Mutating a nanobody against an actinomycete monooxygenase family protein

The starting design was a 113-residue nanobody (VHH), modelled against an antibiotic biosynthesis monooxygenase family protein from Actinomycetes.

Target sequence: MITLDGFDGALPLPAQLDALDIDQLGGAVTVVNVFVAPEGKKEEVVAAWTLDAKIMQAQQGYVRAQLYSAPGDSPVLVNVAVWESAAALATAINNIEFRQTLARYPDGTISHPQMVQPVAIPGVCGT

Starting nanobody: EVQLVESGGGVVQPGGSLRLSCVASRITYPLLFMAWYRQTPGNQRDWLATIDIGGRAYYADSVKGRFTVSRDNAKNTVYLQMNSLRPEDTALYYCRDWFSNYWGQGTLVTVSS

The two are predicted to dock like this:
């Protein structure tokens, strides 16, 4: 079973969404989700993520996603996904087809999803 | 579709305690996140606490230190232990599987002298 855990001291994604007035949160949101695959199972995590991503691509407010793989023998994968709004993200993760894909991840897979928004620092980084 | 029944509400004096229960049935998938909410008339439901399937709990600042969420996966039951109750805690209390759109009827908690 996949574990959907917040980073140490942080809320898990469902609680992140519940703790906010998401209808008042402006702008697009990004989900950064760090996966740690079980030993020898990285390709299976990629396959499960692929099914997950196909469902999410069809949802209202989906913008884009990129899966990154840590090079070498590291078990780490990182998904960076952009949604038009937190409300769109919340609707998408409540989709029953998406929920069913979570069962496809190999047992012992850990993920750390975090919703973020860009910090604009003039001369350094933007949106 | 999962169904949830809240119970354990009642009338209690300020400073008192209550333990709410939430029994889940018609379960066809793991209940990865269960949450408690409360609602007063004319207001949106407020999130109180979330518990994951492994038992790790998370709390809204308004109830941290006074409320404790727990779960018994063998009984498909989630609990909310409410201590040091205040009149402001008077509300209809709901539990929810976060990935479900199901809302039960809730259980009423009244805190009054």
């Amino acid at each position: 079973m996949i574990t959907l855990d917040g980073f140490d001291g942080a809320l898990p994604l469902p609680a992140q969404l519940d703790a906010l007035d998401i209808d008042q949160l402006g702008g697009a949101v990004t989900v950064v989700n760090v996966f740690v695959a079980p030993e020898g199972k990285k390709e299976e995590v990629v396959a499960a993520w692929t099914l997950d991503a196909k469902i999410m691509q069809a949802q209202q407010g989906y913008v884009r996603a990129q899966l990154y793989s840590a090079p070498g023998d590291s078990p780490v994968l990182v998904n960076v996904a952009v949604w038009e709004s937190a409300a769109a993200l919340a609707t998408a993760i409540n989709n029953i087809e998406f929920r069913q894909t979570l069962a496809r991840y190999p047992d012992g897979t850990i993920s750390h999803p975090q919703m973020v928004q860009p910090v604009a620092i003039p001369g350094v980084c933007g949106t | 579709e999962v169904q949830l029944v809240e119970s354990g509400g009642g009338v209690v004096q300020p400073g008192g305690s209550l333990r709410l229960s939430c029994v889940a049935s018609r379960i066809t998938y793991p209940l990865l996140f269960m949450a408690w909410y409360r609602q007063t008339p004319g207001n949106q439901r407020d999130w109180l606490a979330t518990i994951d399937i492994g038992g790790r709990a998370y709390y809204a600042d308004s109830v941290k230190g006074r409320f404790t969420v727990s779960r018994d996966n063998a009984k498909n039951t989630v609990y909310l232990q409410m201590n040091s109750l205040r009149p402001e805690d008077t509300a209809l209390y709901y539990c929810r599987d976060w990935f479900s759109n199901y809302w039960g009827q809730g259980t009423l908690v009244t805190v009054s002298s």

All structures were computed, and every verdict on binding came from a prediction, with nothing measured. Residues are numbered sequentially along each chain, without an antibody numbering scheme.

The nanobody sat across the target's N-terminal loop and neighbouring helices. In CDR1, P30 and L32 touched target M1, F33 lay on target L4, P12 and P14, and Y29 met target R99. In CDR2, R56 formed a salt bridge with target D5, D52 lay near the same aspartate, and Y58 covered target L11 and P12. Framework Y37 and W47 met the helix carrying target D18. In CDR3, W98 rested against target P14, L17, D18, I93 and N94, while F99 and D97 engaged target R99.

Each mutant was built on the baseline, meaning the best design up to that point, and compared with it.

1. As a result of A35L, much of the predicted affinity was lost. Binder A35, at the end of CDR1, had only grazed target D18, and the mutant could not be placed reliably on the target. Leucine may have been too bulky for this spot beside the target helix.

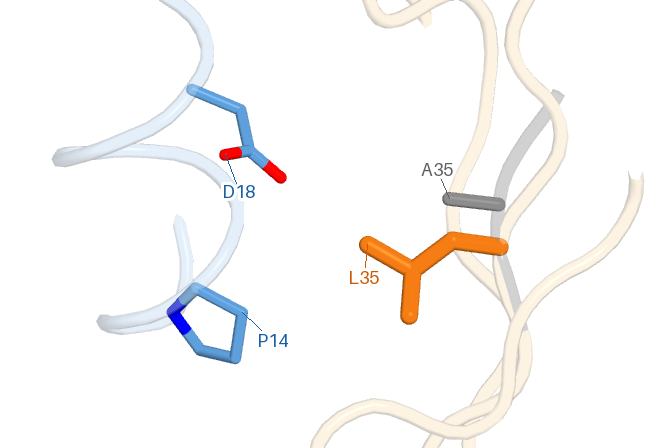
A35L near target P14 and D18, with the old side chain in gray, the new one in orange and target residues in blue. Dashes in these pictures mark polar contacts in a single prediction; the discussion ignores those that don't recur across predictions.

2. With F99Q in place, the target was predicted to be engaged less well than by the baseline. Glutamine kept this CDR3 position's packing and backbone hydrogen bond with target R99 but no longer reached target I93. Next door, binder W98 picked up target L4 while losing L17 and its hydrogen bonds to D18 and the P14 backbone. The phenyl ring seemed to help position its neighbour.

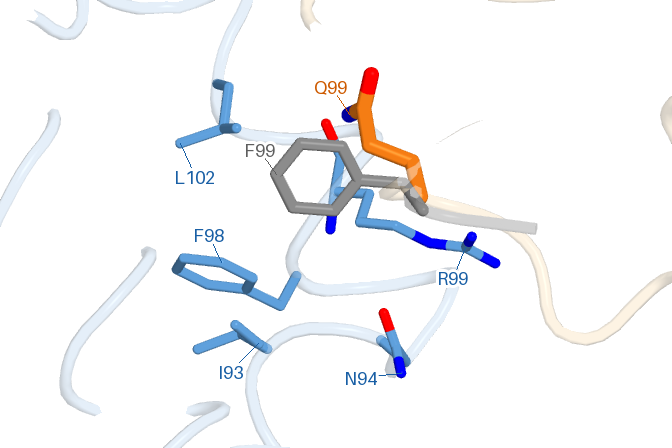
F99Q with target I93, N94, F98, R99 and L102.

3. The binder bearing P30D was predicted to outperform the baseline. This CDR1 position stayed against target M1 and added a backbone hydrogen bond to target R99. Removing proline's rigid ring may have let the loop adjust, and a negative charge could suit the nearby arginine, although no salt bridge appeared. P30D was carried forward.

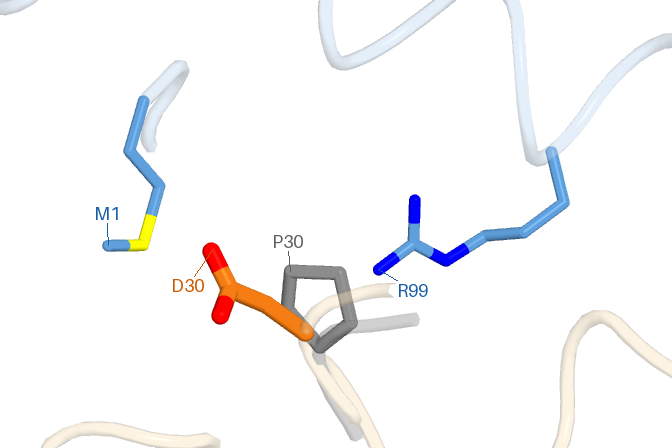
P30D with target M1 and R99.

4. Together, T50P and Y58S greatly weakened predicted affinity. In CDR2, T50 had lightly touched target A15 and D18, and Y58 had covered target L11 and P12. The mutant had no dependable binding pose. Proline could have distorted the strand and serine offered little surface for packing, but their effects could not be separated.

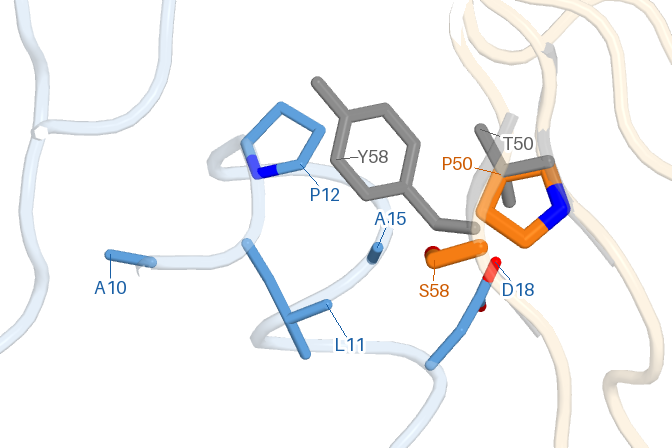
T50P and Y58S laid onto the earlier design's pose, with target A10, L11, P12, A15 and D18.

5. As a result of N101D, predicted affinity fell. This CDR3 position made only marginal contact with target N94, whether as an amide or as an acid, so the contacts did not explain the drop.

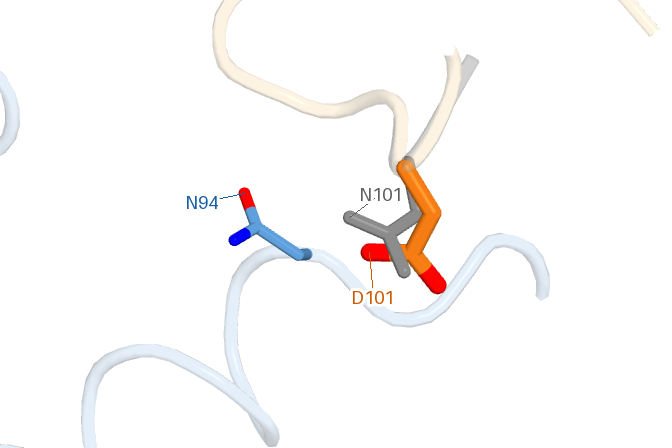
N101D beside target N94.

6. With D52S in place, the target was predicted to be engaged better than by the baseline. Binder D52 had held a negative charge close to target D5. Serine hydrogen-bonded to D5 instead, and binder Y58 gained a hydrogen bond to it too. Replacing a repelling charge with a small donor was the likely benefit. D52S joined P30D in the baseline.

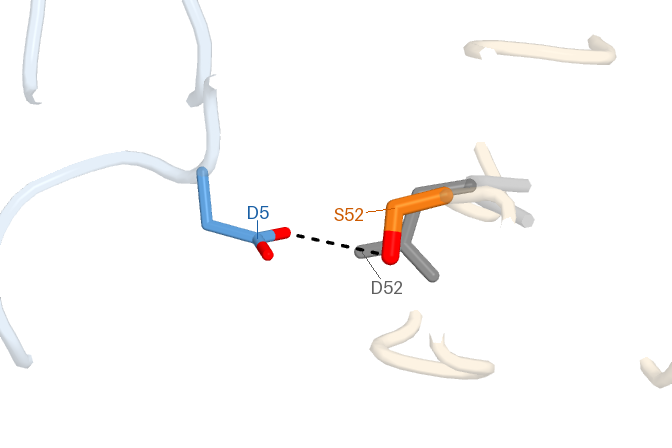
D52S beside target D5.

7. The binder bearing F33R fell far below the baseline in the predictions. The CDR1 phenylalanine had rested on target L4, P12 and P14, and with arginine no convincing pose emerged. A flexible, charged side chain was probably a poor match for this nonpolar patch.

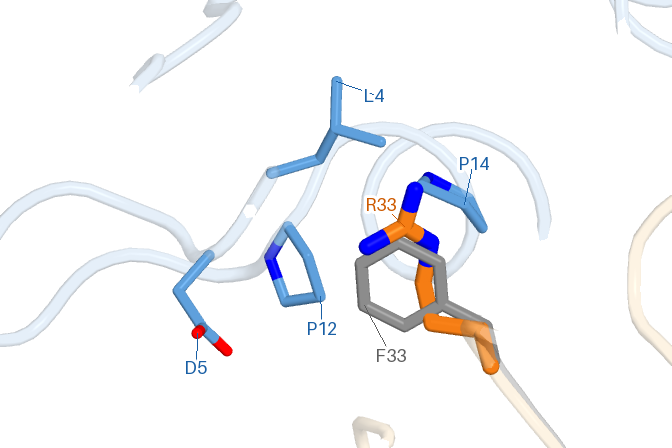
F33R laid onto the earlier design's pose, with target L4, D5, P12 and P14.

8. N101D, now on the baseline containing D52S, left predicted affinity about as it was. Binder N101 had no lasting contact here, and aspartate only brushed target N94. So peripheral a contact was consistent with little change, though it did not explain the difference from mutant 5. The mutation was not kept.

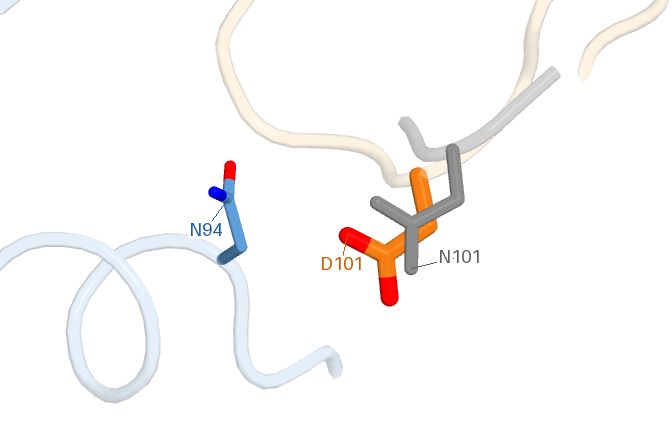
N101D and target N94.

9. As a result of L32S, predicted affinity dropped sharply. In this baseline, the CDR1 leucine lay against target R99 and L102. Serine lost L102 and scarcely reached R99. The position appeared to need enough hydrocarbon to meet the target leucine and the arginine's aliphatic stem.

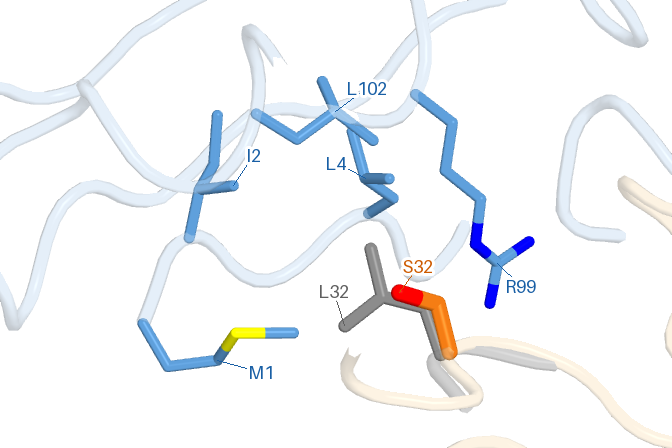
L32S with target M1, I2, L4, R99 and L102.

10. With Y58P in place, predicted engagement was far poorer than the baseline's. Proline still lay against target L11 and P12 and added A15, but the tyrosine's hydrogen bond to target D5 was gone. The missing hydroxyl, smaller ring and constrained CDR2 backbone could each have contributed.

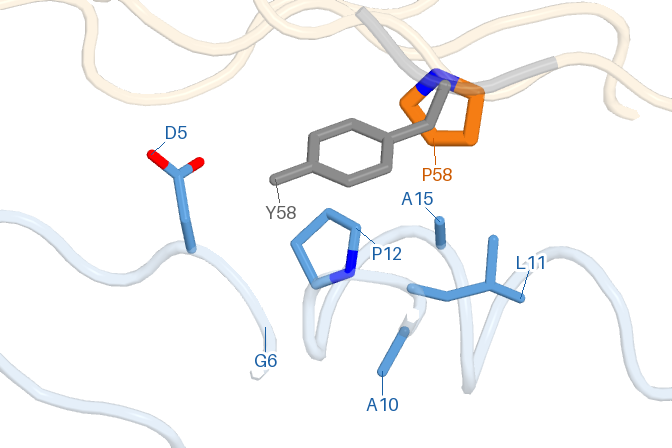
Y58P with target D5, L11, P12 and A15.

11. The binder bearing F99L was predicted to underperform the baseline by a wide margin. Binder F99 had spanned target I93, R99 and L102, whereas leucine met only I93. Binder W98 again lost target L17 and its hydrogen bonds to P14 and D18. A new salt bridge from binder R96 to target D18 did not compensate. Hydrophobicity alone seemed insufficient to replace the ring.

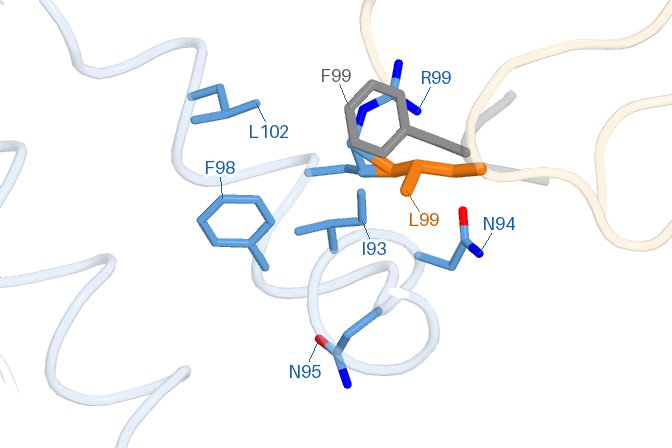
F99L with target I93, N94, F98, R99 and L102.

12. F99I severely weakened predicted affinity. Isoleucine traded target I93 and L102 for N94 and I96, kept R99, and made a backbone hydrogen bond to N94. Binder L32 gained target L4, but binder W98 lost the same contacts as with F99L. The branched side chain found partners of its own, apparently at the cost of the tryptophan's fit.

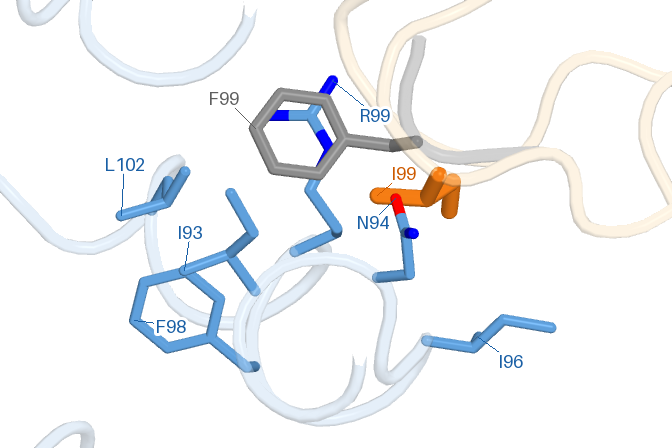
F99I with target I93, N94, I96, R99 and L102.

13. As a result of S52V, a large share of predicted affinity was lost. Valine hardly touched target D5, and the hydrogen bonds to D5 from binder positions 52 and 58 both disappeared. Binder R56 formed a salt bridge with D5 without rescuing the mutant. Alongside mutant 6, this suggested that the hydroxyl or small size of serine mattered, beyond simply being uncharged.

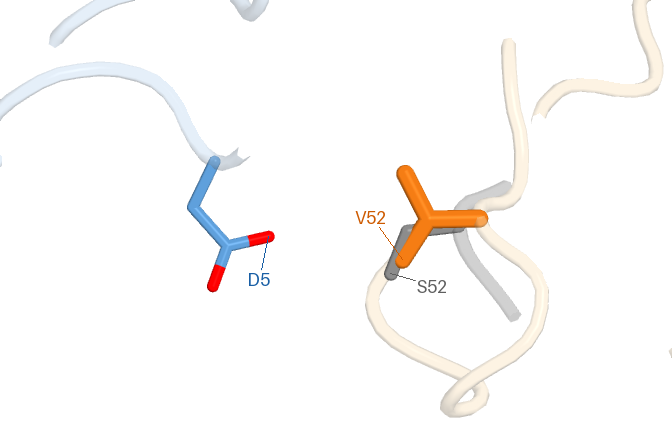
S52V beside target D5.

14. With F99Q in place, this time alongside P30D and D52S, the target was predicted to be engaged far less well than by the baseline. Glutamine held target R99 through packing and a backbone hydrogen bond but gave up I93 and L102. Binder N101 gained a hydrogen bond to target N94. As with every replacement of F99, binder W98 lost target L17 and its hydrogen bonds to P14 and D18, supporting the idea that the two aromatics worked as a pair.

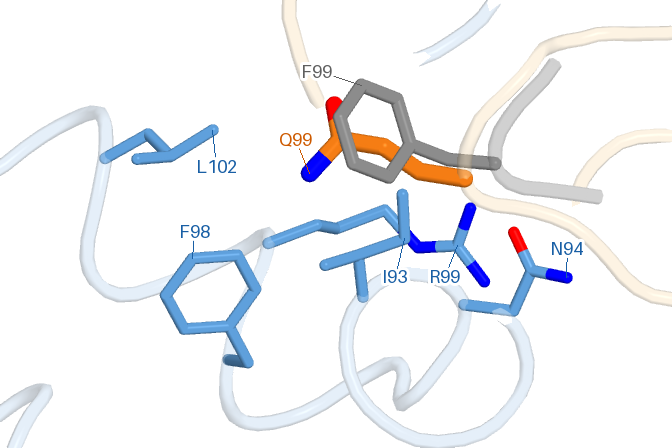
F99Q among target I93, N94, F98, R99 and L102.

15. The binder bearing W98M was predicted to do much worse than the baseline. The CDR3 tryptophan had bridged target P14, L17 and D18 on one side and I93 and N94 on the other. With methionine, no trustworthy pose was found. Its slender chain presumably could not supply the indole's broad face or its hydrogen-bonding NH.

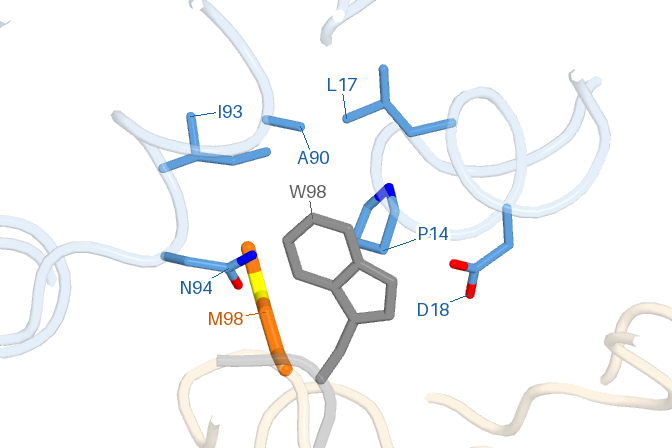
W98M laid onto the earlier design's pose, with target P14, L17, D18, I93 and N94.

16. W98N greatly reduced predicted affinity. Asparagine kept the contact with target P14 and a hydrogen bond to D18 but lost the packing against L17, D18, I93 and N94. Binder R96 gained a salt bridge to target D18, and binder S100 (through its backbone) and N101 hydrogen-bonded to target N94. These polar additions apparently could not replace the large ring.

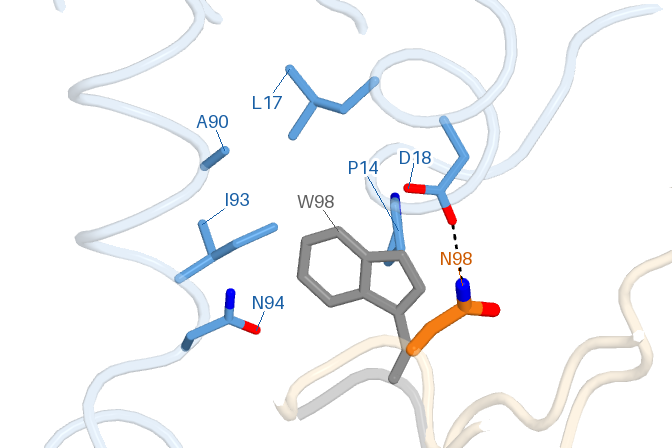
W98N with target P14, L17, D18, I93 and N94.

17. As a result of W98L, predicted affinity fell steeply. The tryptophan's packing and hydrogen bonds between the target helices gave way to an uncertain pose. With methionine and asparagine also faring badly, the site seemed to require size and polar bonding together.

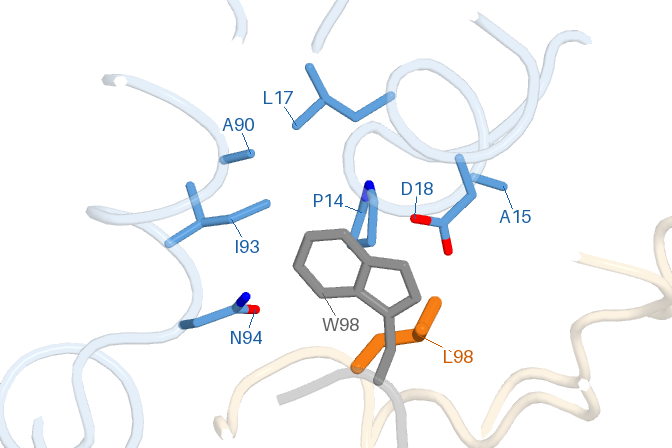
W98L with target P14, L17, D18, I93 and N94.

18. With S100G and N101D in place, the target was predicted to be engaged far better than by the baseline. Neither CDR3 position had made a persistent contact. Now G100 grazed target R99 and D101 lay against target N94. Binder R96 formed a salt bridge with target D18, and binder W98 exchanged its hydrogen bond to the target P14 backbone for a backbone hydrogen bond to N94. Binder Y29 lost target I96. Glycine may have let the loop settle differently, but it was never tested alone, and N101D alone had not helped, so the gain could be assigned only to the pair. Both were kept.

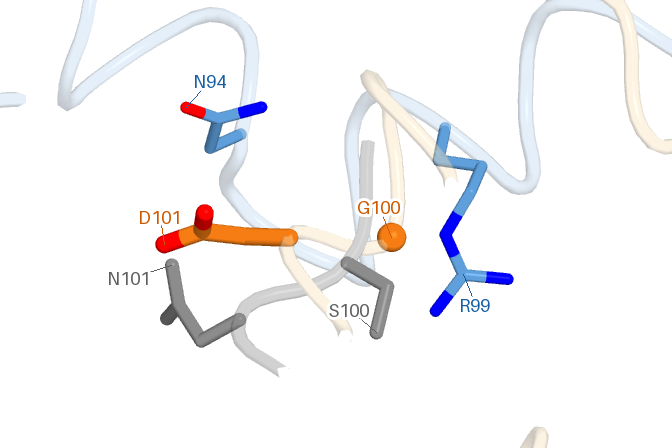
S100G and N101D with target N94 and R99.

Mutant 18 was the best design overall, carrying P30D, D52S, S100G and N101D. Its interface was modelled with confidence, and its predicted binding was far better than that of the starting design.

Final nanobody: EVQLVESGGGVVQPGGSLRLSCVASRITYDLLFMAWYRQTPGNQRDWLATISIGGRAYYADSVKGRFTVSRDNAKNTVYLQMNSLRPEDTALYYCRDWFGDYWGQGTLVTVSS

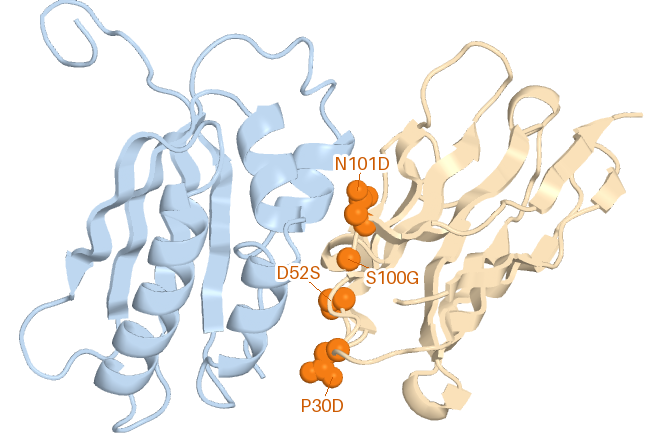
The whole final complex, with the target in pale blue, the binder in pale orange and side chains that differ from the start as orange spheres.

For this target, the predictions favored an aromatic core: binder W98 between target P14, L17, D18 and I93, binder F99 beside it reaching target R99 and L102, and binder F33 on target L4, P12 and P14. Around that core, they favored a nonpolar L32 against target L102 and a small residue at binder position 35. Near target D5, they preferred serine at binder position 52 and tyrosine at 58, whose ring also covered target L11 and P12. Framework Y37 and W47 met the target D18 helix in both the starting and final models but were never varied.

The predicted gains came from around the core, including aspartate in place of proline at binder position 30 and the G100 and D101 pair in CDR3. The predictions argued against shrinking the aromatics, putting a charge on the nonpolar patch, placing an acid or a valine at binder position 52, and introducing proline into the CDR2 strands. New salt bridges and hydrogen bonds elsewhere did not make up for lost aromatic packing.